# Reshaping a minibinder's interface with BolA

BolA is a small bacterial protein, here from Pseudomonadota, whose family is associated with cell shape and stress responses. The binding site covered one of its helices, a neighbouring strand and the residues linking them. A 94-residue minibinder faced this site, mainly with its first two helices.

Target sequence: MNRGPIENKIINSLINSMNVSSLKVLNESFMHNVPKDSESHFKIVIVSNDFKNLSLIQRHKLVYKSLNNIMNNIHALSIQSFSDDEFALNPIILDSPECANKK

Starting binder: SESDEKAVELYLYAKEVMFLSKDPEKSFKLIMKILDLLEEAMTSPDPMAKIREALAVFEELVAVAEKSLIKAGAPGDLKRVRELRAKGIALVNR

A model of the two together, with the target as the first chain:
């Protein structure tokens, strides 16, 4: 399945700036009255040791900072964040073909 | 703590306002200022002073969203943004 250019930029920006264990990026634009193939609304499910001991506010701030140079291209962003320990305790979030570890 | 819960709840209102806004560039800059202030509140000897500063920035975000929604002719979203403004004010003053 072909990802659009904004989705690819999100994936690359997060992987390049954070220690990502698992990443799911969903283009949810089709849920809105927008043109076909739009890339305006995204949901991110992200697992990272960088979130360990961080509050929700700190985690979301880190994600927004990692995406700073492309946020003008994104109309709406929903974030679900997990540390690796939280991810290990809740395996239901493992269903993502976009999972990638930066090595 | 009660102030930590208020900080999270205010952020969630601000996130919804940003989601509704039709001016993503200005809205993103303001959400980052809100996040900075709310993070500072968590370690401040006076957390509510920082949360009140964040409320002022939240009202700036609401104004940006309102202007963009009026221009776009989106009265339902405009009503929701105004409801979120009232919720944020009540939350901080509670």
């Amino acid at each position: 399945m072909n990802r659009g250019p904004i989705e690819n930029k999100i994936i690359n920006s997060l992987i390049n700036s954070m220690n990502v264990s698992s990443l799911k990026v969903l283009n949810e634009s089709f849920m809105h009255n927008v043109p076909k193939d739009s890339e305006s609304h995204f949901k991110i499910v992200i697992v990272s040791n960088d979130f360990k001991n961080l509050s929700l506010i700190q985690r979301h701030k880190l994600v927004y900072k990692s995406l700073n140079n492309i946020m003008n291209n994104i109309h709406a962003l929903s974030i679900q964040s997990f540390s690796d320990d939280e991810f290990a305790l809740n395996p239901i979030i493992l269903d993502s073909p976009e999972c990638a570890n930066k090595k | 703590s009660e102030s930590d819960e208020k900080a999270v709840e205010l952020y969630l209102y601000a996130k919804e306002v940003m989601f509704l806004s039709k001016d993503p560039e200005k809205s993103f800059k303001l959400i980052m200022k809100i996040l900075d202030l709310l993070e500072e509140a968590m370690t401040s000897p006076d957390p509510m002073a920082k949360i009140r500063e964040a409320l002022a920035v939240f009202e700036e975000l609401v104004a940006v969203a309102e202007k963009s929604l009026i221009k776009a002719g989106a009265p339902g979203d405009l009503k929701r943004v105004r409801e979120l403004r009232a919720k944020g004010i009540a939350l901080v003053n509670r």

All structures and binding effects here came from computer prediction, with none measured in a laboratory. Each mutant was built on and compared with the template, meaning the best design up to that point.

## The face opposite the target's helix

The first replacement, L35S, changed a binder leucine that rested on the target's Ile57, Lys61 and Tyr64. When it went into the binder, predicted affinity fell sharply, and no reliable bound arrangement emerged. Serine is small and polar, so it probably left this greasy surface uncovered.

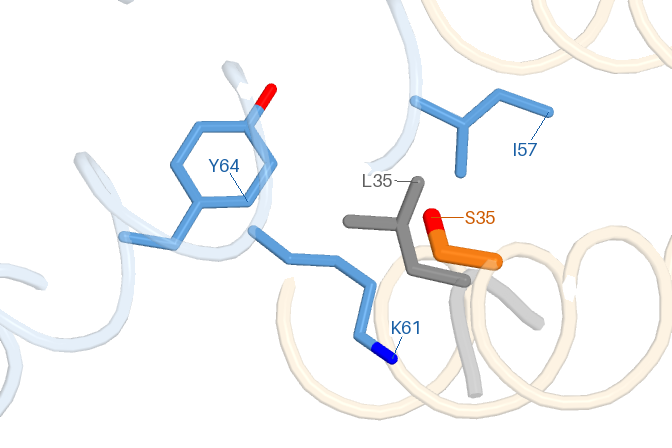
L35S beside target Ile57, Lys61 and Tyr64, with the old side chain gray, the new one orange and the target's residues blue. Dashes in these pictures mark polar contacts in a single prediction; the discussion ignores those that don't recur across predictions.

M32I altered a methionine lying against the target's Tyr64. Our model suggested that it hindered recognition. Isoleucine still reached the ring, so the contacts offered no explanation, though a stiff, branched side chain may have fitted less comfortably than flexible methionine.

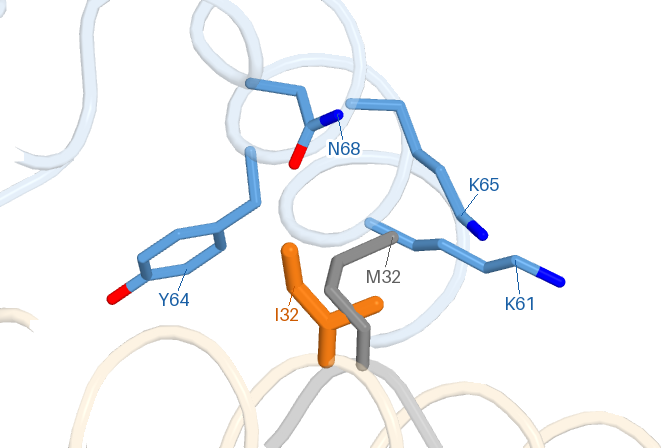
M32I with target Lys61, Tyr64, Lys65 and Asn68.

Y11R replaced a first-helix tyrosine that touched the target's Leu56, His60 and Tyr64 and hydrogen-bonded to the last two. Compared with the template, it produced far looser predicted binding, with no dependable complex. Arginine can donate hydrogen bonds, but its charged, flexible chain was probably a poor substitute for an aromatic ring.

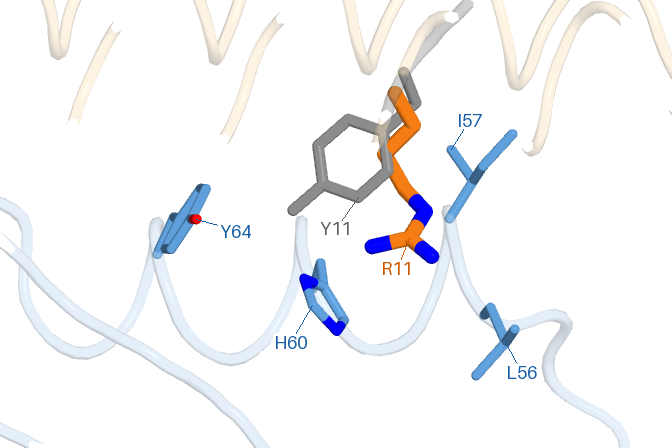
Y11R with target Leu56, Ile57, His60 and Tyr64.

Y11N exchanged the same tyrosine, with its packing and hydrogen bonds, for asparagine. The prediction placed it far below the template, again without a trustworthy pose. Both substitutions suggested that polar groups alone could not do the job of a ring holding a hydroxyl at the right distance.

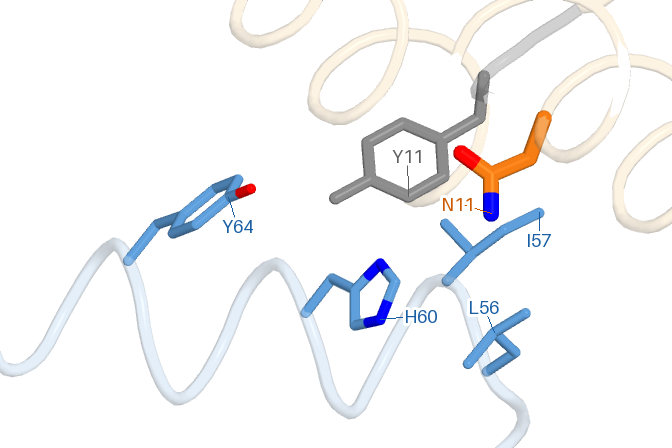
Y11N with target Leu56, Ile57, His60 and Tyr64.

## The binder's loop and second helix

K22Y changed a loop lysine that had no steady contact with BolA. In this mutant, the modelled association was about as strong as in the template. The tyrosine only grazed the target's His75, presumably burying too little surface to matter.

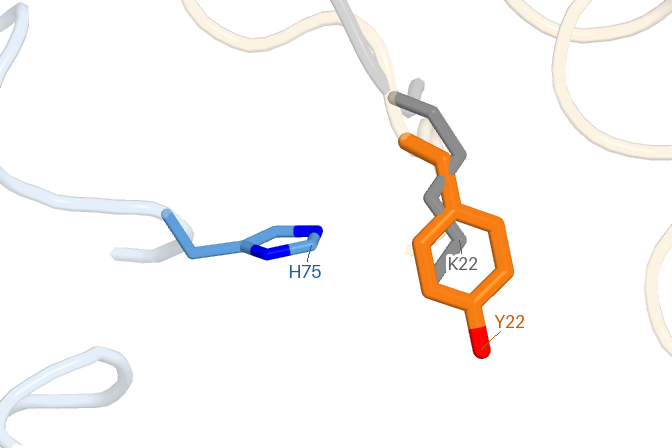
K22Y near target His75.

M32K put lysine in place of the methionine on the target's Tyr64. Predicted affinity dropped steeply, and the model could not settle on a complex. A positive charge was probably unwelcome beside that ring and the target's Lys61 and Lys65, making it more disruptive than isoleucine's change of shape.

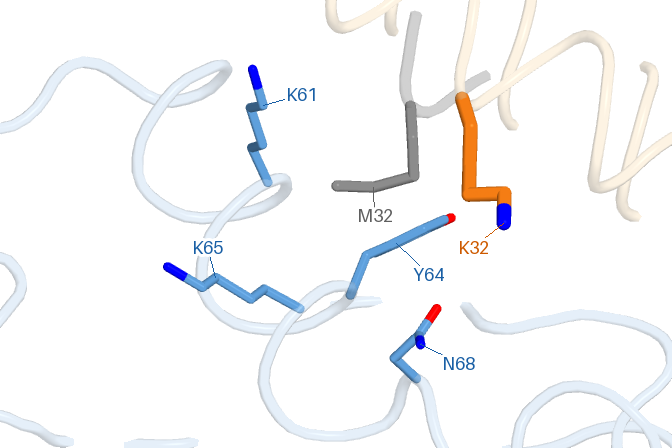
M32K with target Lys61, Tyr64, Lys65 and Asn68.

L35H returned to the leucine spanning the target's Ile57, Lys61 and Tyr64. The model indicated severely impaired recognition and gave no convincing pose. Histidine is much bulkier than serine but also polar, so this position seemed to need nonpolar character as well as volume.

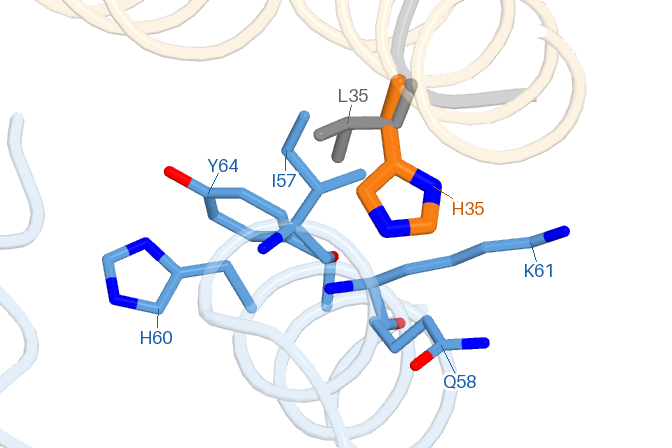
L35H laid onto the earlier design's pose, with target Ile57, Gln58, His60, Lys61 and Tyr64.

K22E reversed the charge of the loop lysine, which had no lasting partner on the target. It produced predicted binding roughly equivalent to the template's. Like tyrosine, glutamate merely brushed the target's His75, suggesting that this position lay too far out for its chemistry to count.

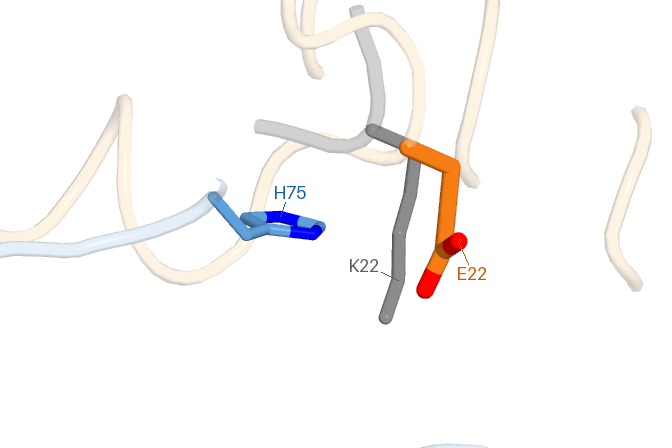
K22E near target His75.

## Along the second helix, from the target's Asn72 to Ser55

E25K reversed the charge of a binder glutamate that sat against the target's Asn72. The calculation ranked it above the template. The lysine itself scarcely met Asn72, but the binder's Lys15 gained a hydrogen bond to the backbone of target Leu77, and its Phe19 picked up target Met71 and His75. The benefit may therefore have come from a small resettling of the binder against the strand. This mutant became the template.

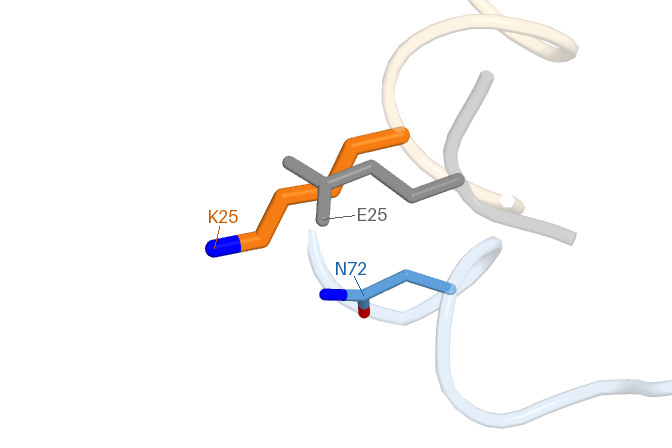
E25K near target Asn72.

L35M replaced the leucine that now lay on the target's Lys61 and Tyr64. The computed interaction was about as strong as the template's. Methionine kept both partners and added Ile57 and His60, while the binder's Tyr11 also reached Ile57. The position apparently accepted another nonpolar chain, but extra contacts brought no clear gain, and leucine stayed.

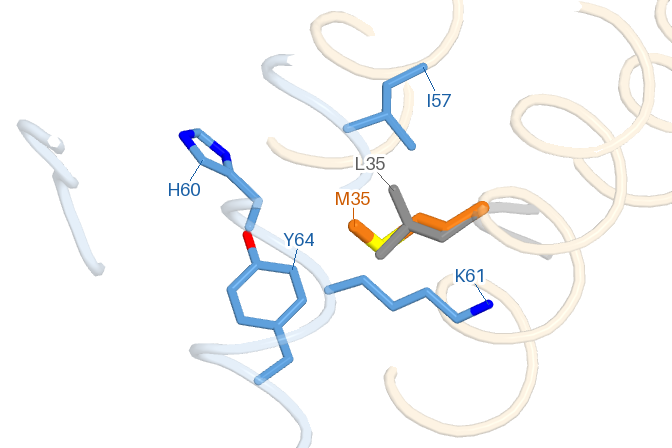
L35M with target Ile57, His60, Lys61 and Tyr64.

M42E changed a methionine leaning on the target's Ser55, just before its helix. With glutamate in the binder, predicted affinity rose. The new side chain hydrogen-bonded to Ser55, and the binder's Tyr11 gained contact with target Ile57. A carboxylate probably suited this spot because it can accept a bond from the serine hydroxyl, and helix starts generally favor negative charge. M42E joined E25K in the template.

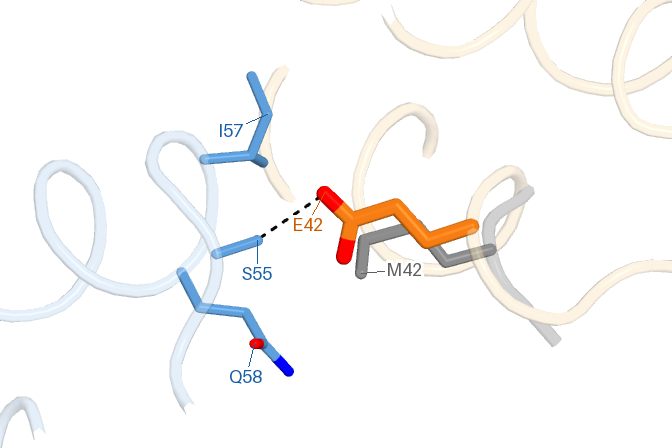
M42E with target Ser55, Ile57 and Gln58.

L38K altered a binder leucine that covered the target's Ile57. Our model suggested a major loss of recognition, with no credible bound structure. Pressing a charge against isoleucine would mean stripping away its water with no partner in return, a likely reason for the drop.

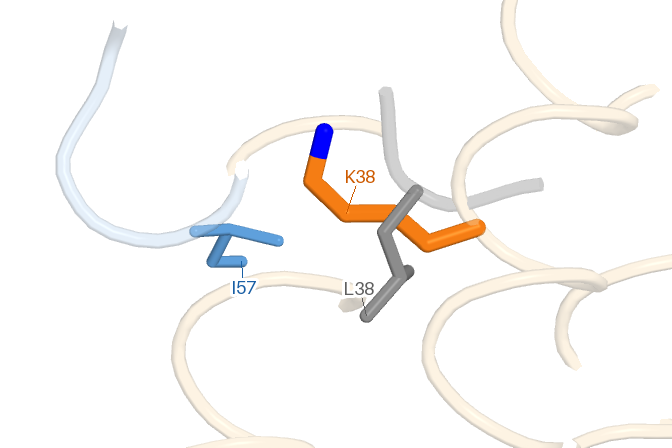
L38K beside target Ile57.

## Around the target's Tyr64

I31F enlarged a second-helix isoleucine that touched the target's Tyr64. Relative to the template, it gave tighter predicted binding. Phenylalanine kept that contact, and the binder's Met18 now met target Met71, although binder Val8, Tyr11 and Met32 lost touch with target Leu56, Ile57 and Lys65, respectively. The ring may have filled the space beside Tyr64 more snugly. I31F was carried forward.

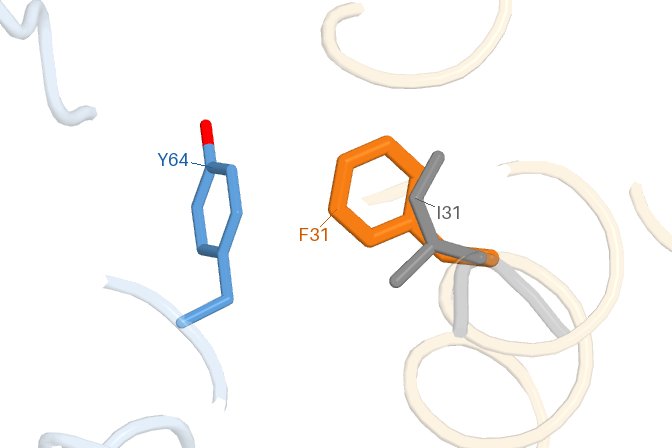
I31F against target Tyr64.

F31Q swapped that new phenylalanine on the target's Tyr64 for glutamine. The model placed it below the template. Glutamine still touched Tyr64, and the binder's Met18 moved from target Met71 to Tyr64, while the Ile57 and Lys65 contacts returned. A polar amide was probably a poorer cover for the aromatic ring.

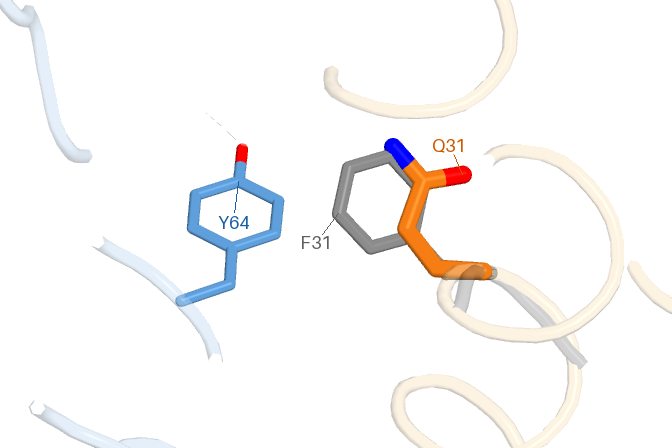
F31Q against target Tyr64.

F31L tried leucine in place of the same phenylalanine on the target's Tyr64. The predicted interaction was about as strong as the template's. Leucine held on to Tyr64, and the surrounding contact changes seen with I31F were reversed, so those probably did not explain its gain. Aromaticity seemed optional too: a nonpolar chain without isoleucine's branch next to the backbone may have been enough. The template kept phenylalanine.

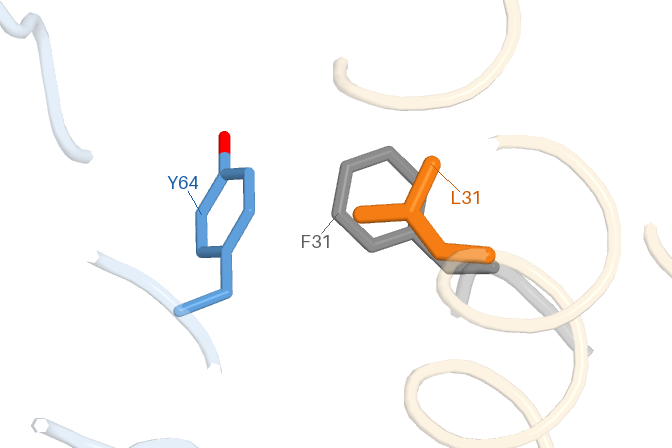
F31L against target Tyr64.

## The target's strand and its Ile57 patch

F19I changed a first-helix phenylalanine spread across the target's Met71, Ile74, His75, Ala76 and Leu77. When isoleucine went in, predicted affinity fell. It reached only His75 and Ala76. The binder also lost Tyr11's hydrogen bond to target Tyr64, Met18's contact with Met71 and Pro24's with Asn72. A broad ring seemed necessary to span this patch and steady its neighbours.

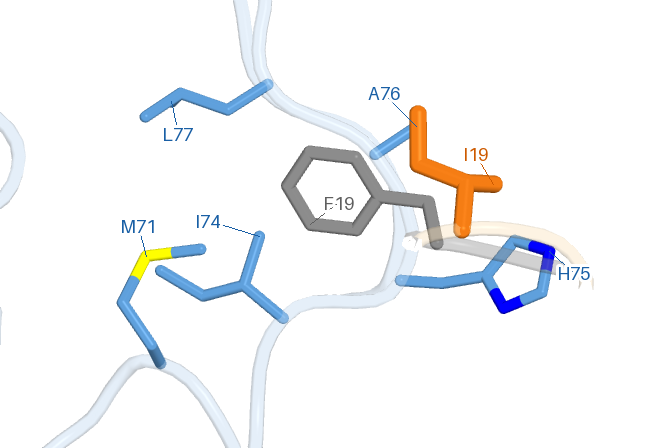
F19I with target Met71, Ile74, His75, Ala76 and Leu77.

L35I substituted an isomer for the leucine on the target's Lys61 and Tyr64. Our model suggested that recognition was essentially unaffected. Isoleucine touched only Lys61, and the binder lost Leu38's contact with target Ile57 and Glu39's hydrogen bond to Gln58. As with methionine, staying nonpolar apparently mattered more than the exact contacts. Leucine was retained.

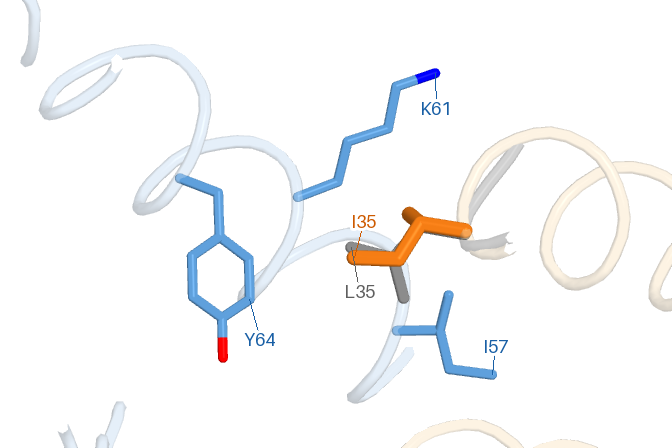
L35I with target Ile57, Lys61 and Tyr64.

V8W put tryptophan in place of a binder valine touching the target's Ile57. It produced predicted binding comparable to the template's. The ring reached Leu56, Ile57 and His60, and binder Met32 regained target Lys65, but Tyr11 lost target Leu56 and Leu35 lost target Tyr64. Gains and losses may have cancelled, and valine stayed.

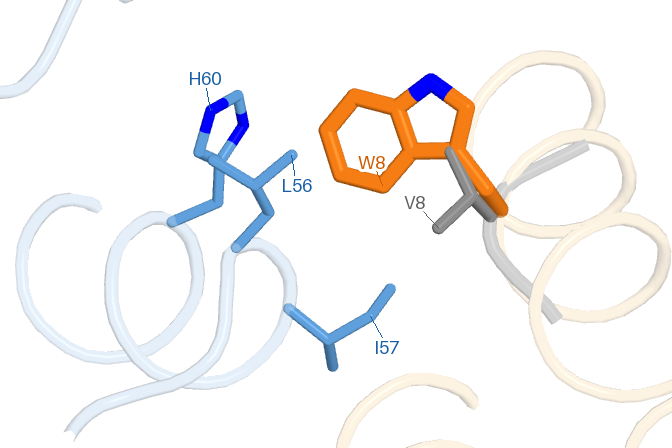
V8W with target Leu56, Ile57 and His60.

## What BolA wants from a binder

The best design was E25K/I31F/M42E, which had a confidently modelled interface and was predicted to bind far better than the starting binder.

Final binder: SESDEKAVELYLYAKEVMFLSKDPKKSFKLFMKILDLLEEAETSPDPMAKIREALAVFEELVAVAEKSLIKAGAPGDLKRVRELRAKGIALVNR

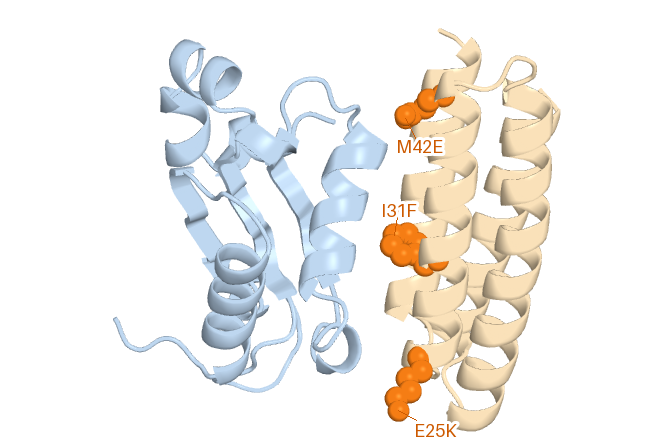
The final complex, with the target pale blue, the binder pale orange and the side chains that differ from the start as orange spheres.

The predictions favored a nonpolar cover over the target's Ile57 and Tyr64. On the binder, that meant phenylalanine or leucine at 31, methionine at 32, leucine, methionine or isoleucine at 35, and leucine at 38. They also favored Tyr11, packing and hydrogen-bonding against the target's helix, and Phe19, spanning the strand side. The binder's Phe28 lay on target Tyr64 as well, but was never varied.

At the edges, the model preferred binder Glu42 to bond with target Ser55, and Lys25, which seemed to act indirectly. Salt bridges from binder Asp36 and Glu39 to target Lys61 were present in the final design, though their worth went untested. Binder positions 8 and 22 accepted the replacements tried without benefit.

The predictions argued against polar or charged side chains in the nonpolar cover, against giving up either ring at 11 or 19, and against isoleucine at 31 or 32. Side chains that matched the chemistry and shape of the opposing surface were favored over those that simply touched more of it.